The target is a DUF1798 domain-containing protein from Peribacillus deserti.

Target sequence: MENRRNRLIQSTEELLELTDQIETIFNQVKEDKQERDFFEEVRPFAEAAKTLTDQWMELALEYVREENPKHIYKEQIEQAGELISTCSVQAFFPSTSLKRFKNQLQSIRYTLQAILLHIKDR

Starting nanobody, numbered sequentially along the chain: QVQLVESGGGLVQAEGSLRLSCLVSGDVPGYNFMGWYRQAPGKQREFVARINLFGDTKYADSVRGRFTISKDNSKKTLYLQMGSLQPEDTAVYYCRLIASEDYWGQGTQVTVSS

The predicted pose of the binder on its target:
């Protein structure tokens, strides 16, 4: 339990930093308006994001299942994982909507921060 | 095929310094982050420091101010400059790279004597 909580904290912080990287990419692409190469840039980044996200999903879903934290639900965990995957690709396209993308990142951060807050209060 | 090779570990007296290196063999396309982790005898592996492709860094509270992570992309090498070393820093230090897979090096031993 202590080991699993520590791994979840670390993994969640790694995803928060990934979310910051996704936002940085989005801002750079919006500014220069140049699409990036899919095979040289987009796919490798999305695959790295998936590596981190899959590790986090396993730990977070186990945490929810075993500890039944108040106001943190399986569906929020699953949605955050899907949004991270979607955003990790969408960030590379100048046509991606600014408002919708920023809202998606905020939703991701909310879920990740809620998990950290709950773990650290116990 | 990505491989990580750590070097620079060894025996050092308390308050001493060491510089760890992690050579990345192979191509690392796209965005990833790299980091240093450590495992002391009988303890769990713990985070030490990480750096992303934009140069942003994060440190464990226990090493902030004493350790500095840096990256030389032209040499494909990640560094950890360790200063003000204490016996509690004694551990095997591992390099980590997040790409399509989660890569880890074999580790390098750092031993700090009093």

All structures and binding outcomes here were estimated by computation, and none has been measured.

The first mutant changed the nanobody's Arg50 to Tyr, in CDR2, and was predicted to be harmless, ranking about level with the starting design. The arginine had rested against the target's Glu14 and Glu17 and formed a salt bridge with Glu17. Tyrosine gave up the charge and the Glu14 contact, but it still lay against Glu17 and hydrogen bonded to it. In the framework, the nanobody's Gln44 picked up a hydrogen bond to the target's Asn6. A long, neutral donor could apparently stand in for the arginine, but with nothing gained, the starting design remained the template, the best design so far and the base for the next mutation.

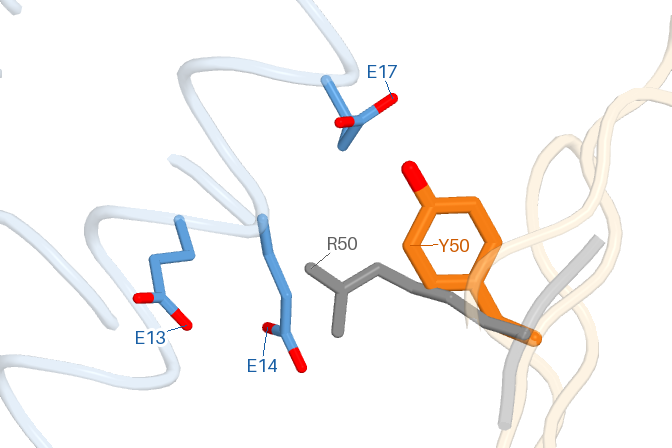
Arg50 to Tyr beside the target's Glu13, Glu14 and Glu17, with the old side chain in gray, the new one in orange and target residues in blue. Each close-up shows one of several predicted models, with close polar atoms joined by dashes; the text goes by what most predictions agree on, which may be fewer bonds.

Next came Phe33 to Leu, in CDR1, which ranked far lower. The phenylalanine ring had sat against the target's Glu14 and Leu52, whereas the leucine mutant could not be placed on the target with confidence. Leucine is also hydrophobic, but it is smaller and lacks a flat face, so the ring's size and shape probably mattered. Phe33 stayed.

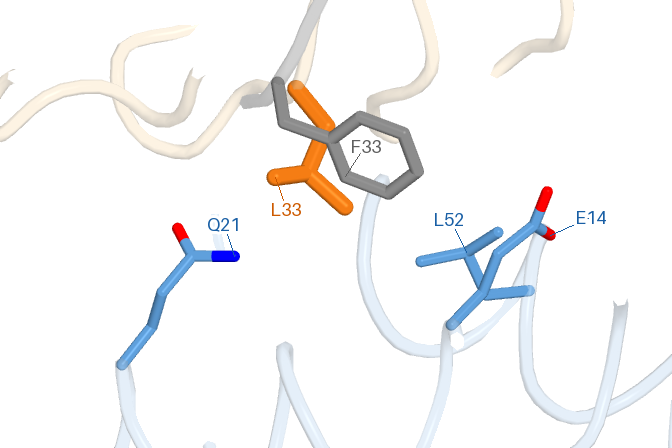
Phe33 to Leu, laid onto the template's pose near the target's Glu14, Gln21 and Leu52.

Changing Asn52 to Asp in CDR2 gave a much poorer predicted binder. Asn52 had been in contact with the target's Gln21, and with aspartate the model found no reliable arrangement of the two proteins. These side chains are nearly the same shape, but aspartate trades a hydrogen bond donor for a negative charge. That charge may have been unwelcome on a helix that also carries the target's Glu13, Glu14 and Glu17. The mutation was dropped.

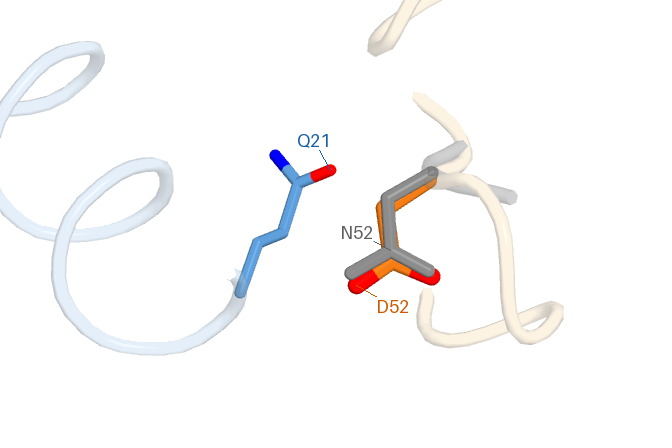
Asn52 to Asp, superimposed on the template's pose next to the target's Gln21.

Phe33 to Ser, back in CDR1, was predicted to be very harmful. Where the ring had met the target's Glu14 and Leu52, there was now only a small polar group, and the binding geometry became uncertain. Serine presumably left most of the ring's space empty and offered little to the greasy side chain of Leu52.

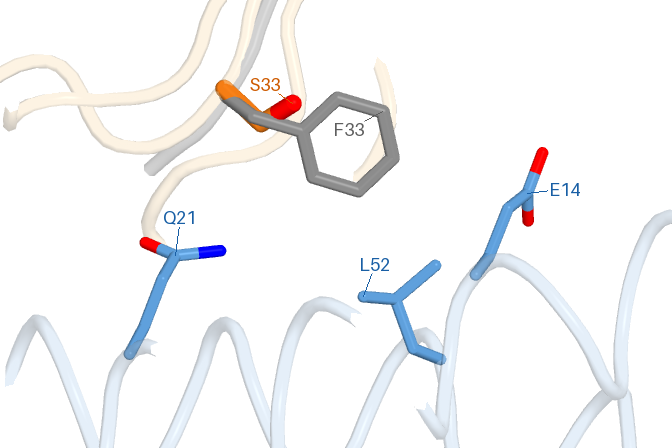
Phe33 to Ser, placed on the template's pose with the target's Glu14, Gln21 and Leu52.

With Phe33 to Lys, the design ranked far below the template. In principle a lysine could pair with the target's Glu14, which the ring had touched, but no dependable complex emerged. A flexible, charged chain was probably a poor substitute for a rigid ring against Leu52, and the template again kept its phenylalanine.

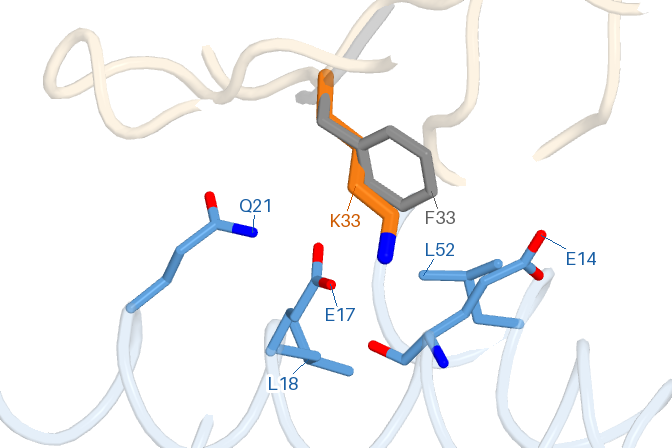
Phe33 to Lys, overlaid on the template's pose among the target's Glu14, Glu17, Leu18, Gln21 and Leu52.

In CDR3, Asp102 to Lys made for a far poorer predicted binder. The aspartate had hydrogen bonded to the target's Gln55, while the lysine mutant had no trustworthy docking position. The mutation replaced a short acceptor with a long donor. It also put a positive charge near the nanobody's Arg96, another partner of Gln55, which may have upset the local network. Asp102 was retained.

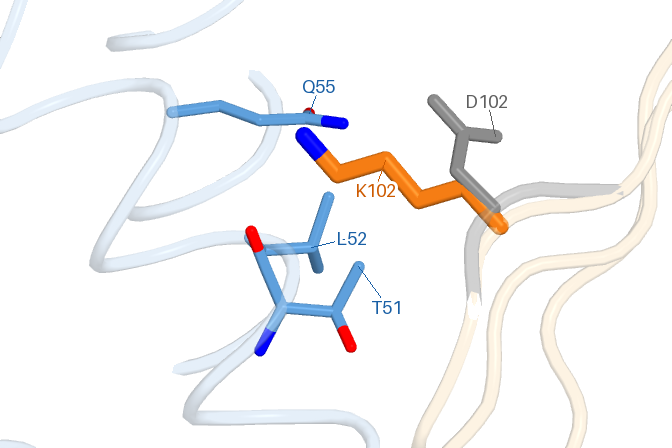
Asp102 to Lys, set onto the template's pose by the target's Thr51, Leu52 and Gln55.

Arg96 to Asn, also in CDR3, was predicted to do serious harm. The arginine had linked two target helices through a salt bridge with Glu14 and a hydrogen bond to Gln55. With asparagine, the model lost confidence in how the nanobody sat. A short, uncharged amide was unlikely to span that gap and could not replace the ion pair, so this mutation was discarded too.

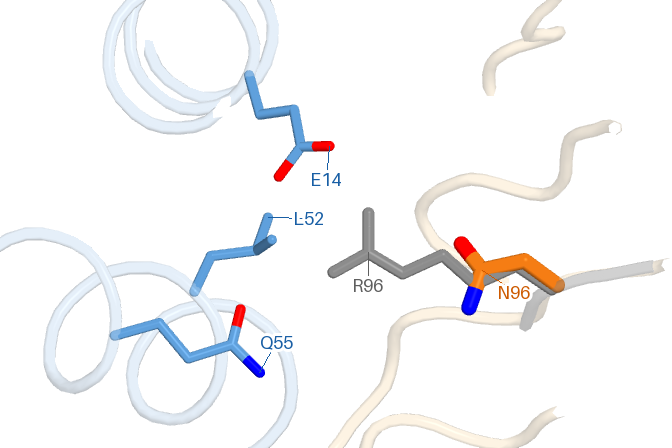
Arg96 to Asn, mapped onto the template's pose with the target's Glu14, Leu52 and Gln55.

The CDR2 mutation Asp56 to Lys ranked far higher than the template. Neither the old nor the new side chain made a steady contact with the target, so direct contacts did not explain the result. One possibility is longer-range electrostatics, since swapping a negative charge for a positive one should suit a target face rich in glutamates. This mutant became the template.

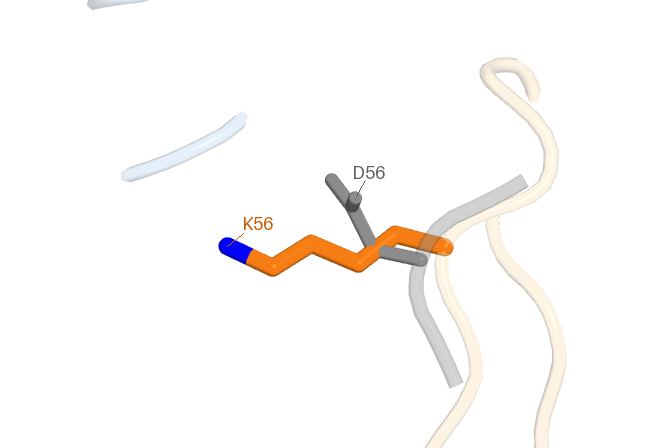
Asp56 to Lys, with no target residue close enough to be drawn.

On that background, Ile98 to Val in CDR3 was predicted to be helpful. Both side chains nestled against the target's Thr51 and Leu52, and the differences appeared elsewhere. The nanobody's Phe33 reached the target's Phe45, the backbone of its Leu53 hydrogen bonded to the target's Gln21, and its Lys58 formed a salt bridge with the target's Glu13. Valine is one carbon smaller than isoleucine, and the trim may have let neighboring loops settle closer. Val98 was carried forward alongside Lys56.

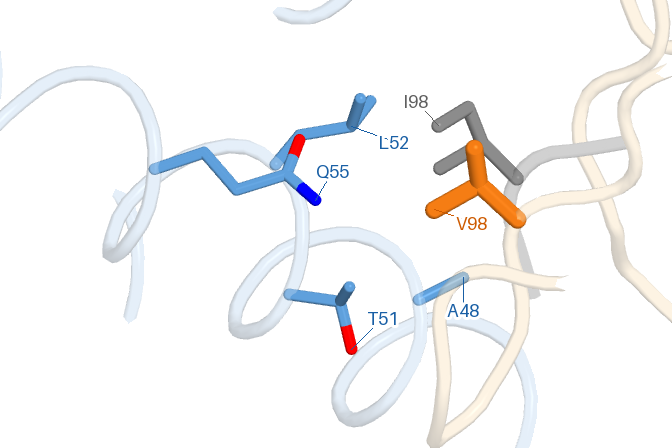
Ile98 to Val against the target's Ala48, Thr51, Leu52 and Gln55.

Replacing Gly30 with Arg in CDR1 produced a better predicted binder. Glycine had only grazed the target's Pro44, whereas arginine lay along Glu41, in a target loop, and formed a salt bridge with it. The nanobody's Phe54 lost its contact with the target's Ile25, but the new charge pairing seems to have outweighed that. Arg30 joined Lys56 and Val98 in the template.

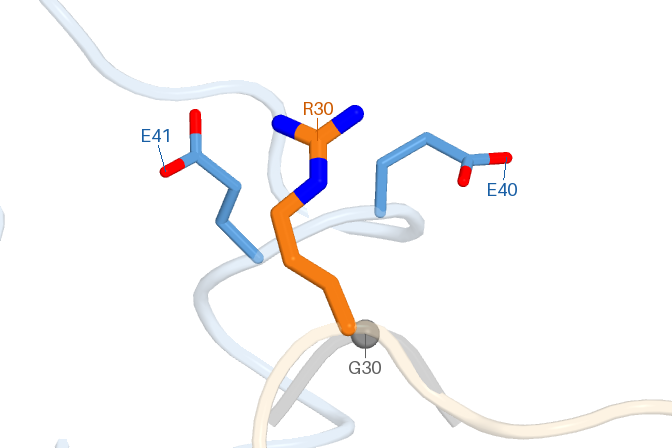
Gly30 to Arg near the target's Glu40 and Glu41.

Phe33 to Val, made on this updated template, ranked much lower. By now the CDR1 ring occupied a hydrophobic patch formed by the target's Leu18, Phe45, Ala48 and Leu52. Valine made no lasting contact with the target, probably because it was too short. The hydrogen bonds from the nanobody's Arg50 to the target's Gln10 and from its Leu53 backbone to the target's Gln21 also disappeared. A new contact between the nanobody's Tyr31 and the target's Pro44 did not compensate.

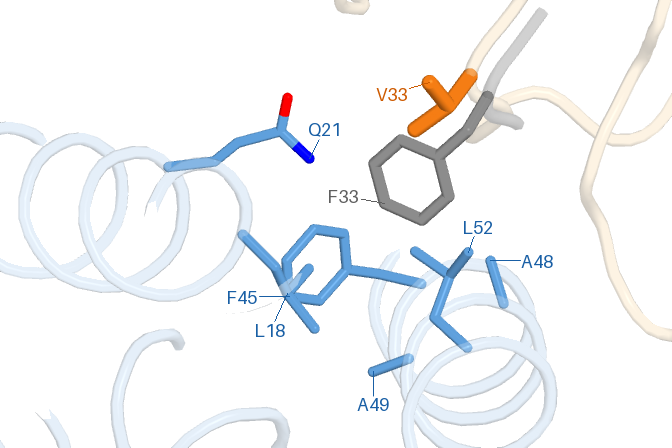
Phe33 to Val facing the target's Leu18, Gln21, Phe45, Ala48, Ala49 and Leu52.

Nearby in CDR1, Tyr31 to Gln left the ranking essentially unchanged. Tyrosine had hydrogen bonded to the target's Glu41 and leaned on Glu41, Phe45 and Phe92. Glutamine kept touching Glu41 and Phe45 and added Pro44, but lost the hydrogen bond and Phe92. The nanobody's Arg30 also let go of Glu41, and its Arg50 of Gln10, while its Phe54 and Lys58 gained contacts with the target's Ile25 and Glu17, respectively. The gains and losses may have balanced, suggesting that this part of the interface could rearrange. The template kept Tyr31.

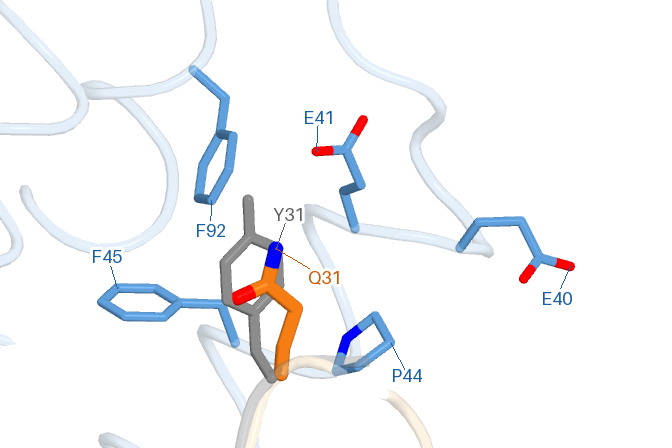
Tyr31 to Gln among the target's Glu40, Glu41, Pro44, Phe45 and Phe92.

A much poorer predicted binder came from Phe33 to Ile. In place of the ring's broad contact with the hydrophobic patch, isoleucine merely brushed the target's Leu18, Gln21 and Leu52. The nanobody's Phe54 and Lys58 picked up the target's Ile25 and Glu17, but its Arg30 no longer rested on Glu41 and its Arg50 lost the bond to Gln10. Hydrophobicity alone did not seem to be enough, perhaps because a side chain branched so near the backbone could not fill the space.

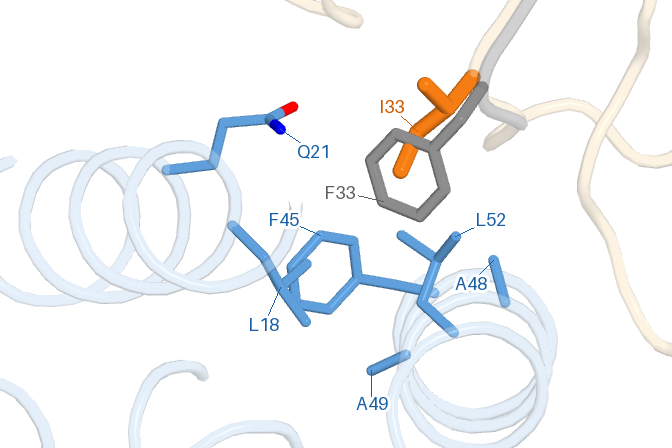
Phe33 to Ile beside the target's Leu18, Gln21, Phe45, Ala48, Ala49 and Leu52.

Phe33 to Leu, repeated on the current template, was predicted to be harmful, though less severely than on the starting design. Leucine held on to the target's Leu52 but lost Leu18, Phe45 and Ala48. The nanobody's Tyr31 and Phe54 added contacts with the target's Pro44 and Ile25, without making up the difference. The mutations adopted in the meantime may have cushioned the loss, but leucine still covered only part of the patch and was not kept.

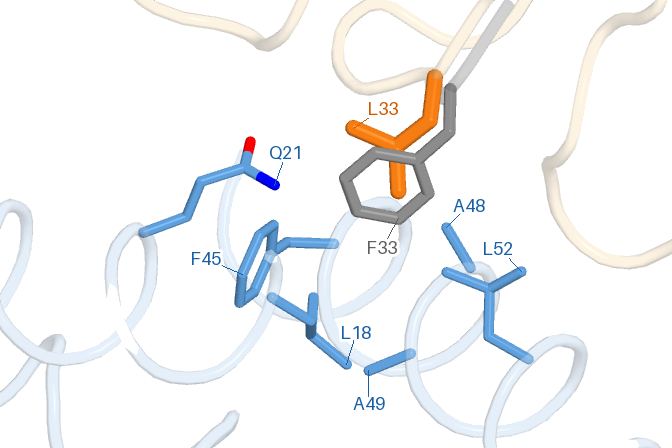
Phe33 to Leu on the updated template, with the target's Leu18, Gln21, Phe45, Ala48, Ala49 and Leu52.

The Phe33 to Thr mutant fell far below the template in rank. Threonine lost the ring's contacts with the hydrophobic patch and only skimmed the target's Gln21. The nanobody's Leu53 backbone also lost its hydrogen bond to Gln21, although Phe54 regained the target's Ile25. Being short and partly polar, threonine probably could not cover the nonpolar surface, and Phe33 remained.

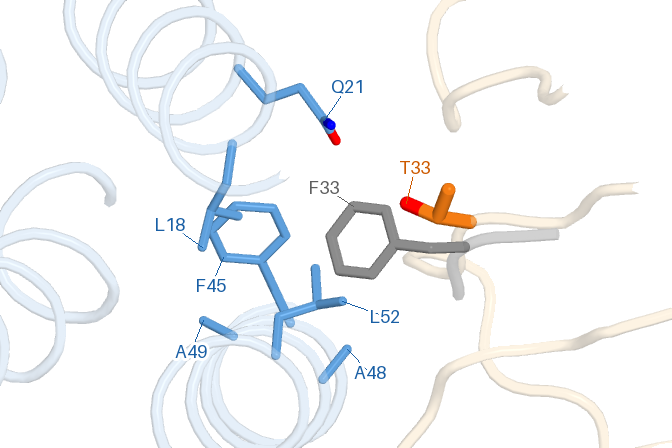
Phe33 to Thr opposite the target's Leu18, Gln21, Phe45, Ala48, Ala49 and Leu52.

In CDR2, Arg50 to His was predicted to be strongly harmful. Arginine had hydrogen bonded to the target's Gln10, rested on Glu14 and formed a salt bridge with Glu17, while histidine made only glancing contact with Glu17. The nanobody's Tyr31 also came away from the target's Glu41 and Phe45, and new contacts from its Arg30, Phe33 and Phe54 did not offset the losses. Since uncharged tyrosine had been tolerated here, albeit in the starting design, histidine's shorter reach was a likelier cause than the missing charge alone. The template was unchanged.

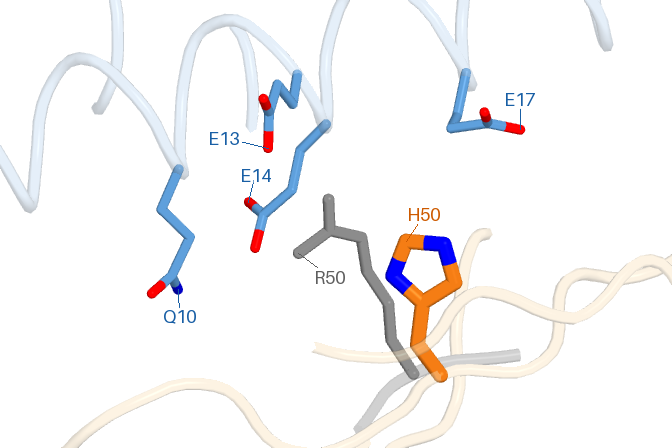
Arg50 to His alongside the target's Gln10, Glu13, Glu14 and Glu17.

The best design overall combined Asp56 to Lys, Ile98 to Val and Gly30 to Arg. It ranked far higher than the starting nanobody, and its interface was predicted with confidence.

Final sequence: QVQLVESGGGLVQAEGSLRLSCLVSGDVPRYNFMGWYRQAPGKQREFVARINLFGKTKYADSVRGRFTISKDNSKKTLYLQMGSLQPEDTAVYYCRLVASEDYWGQGTQVTVSS

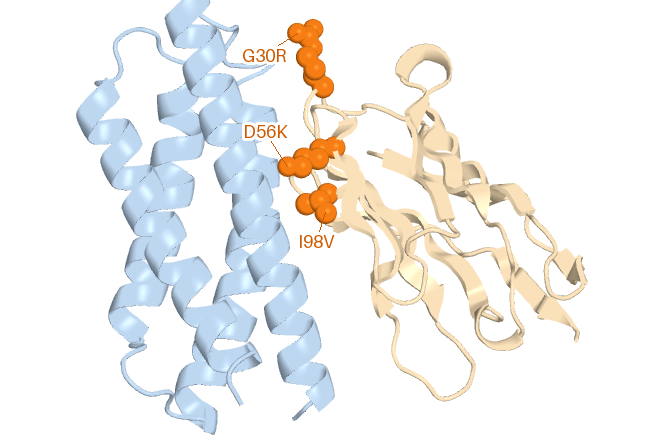
The whole final complex, with the target in pale blue, the nanobody in pale orange and the side chains that differ from the start as orange spheres.

For this target, the predictions favored a binder that fills a hydrophobic patch and meets the surrounding glutamates with long, positive or hydrogen-bonding side chains. Binder position 33 was best as phenylalanine, covering the target's Leu18, Phe45, Ala48 and Leu52, and every aliphatic, polar or charged replacement tried ranked lower. At binder position 98, compact valine was preferred to isoleucine against the target's Thr51 and Leu52.

Around that core, the predictions favored the binder's Arg96 bridging the target's Glu14 and Gln55, its Asp102 also bonding to Gln55, and its neutral Asn52 beside the target's Gln21. Binder position 50 appeared to need enough length to bond with the target's Glu17, which arginine and tyrosine both supplied. Positive charge was favored at binder position 30, near the target's Glu41, and at position 56, even without a direct contact, while position 31 accepted tyrosine or glutamine. The changes to avoid, going by the predictions, were losing the ring at 33, shortening the side chains at 50 or 96, placing an acid at 52, and extending the preference for positive charge to 102.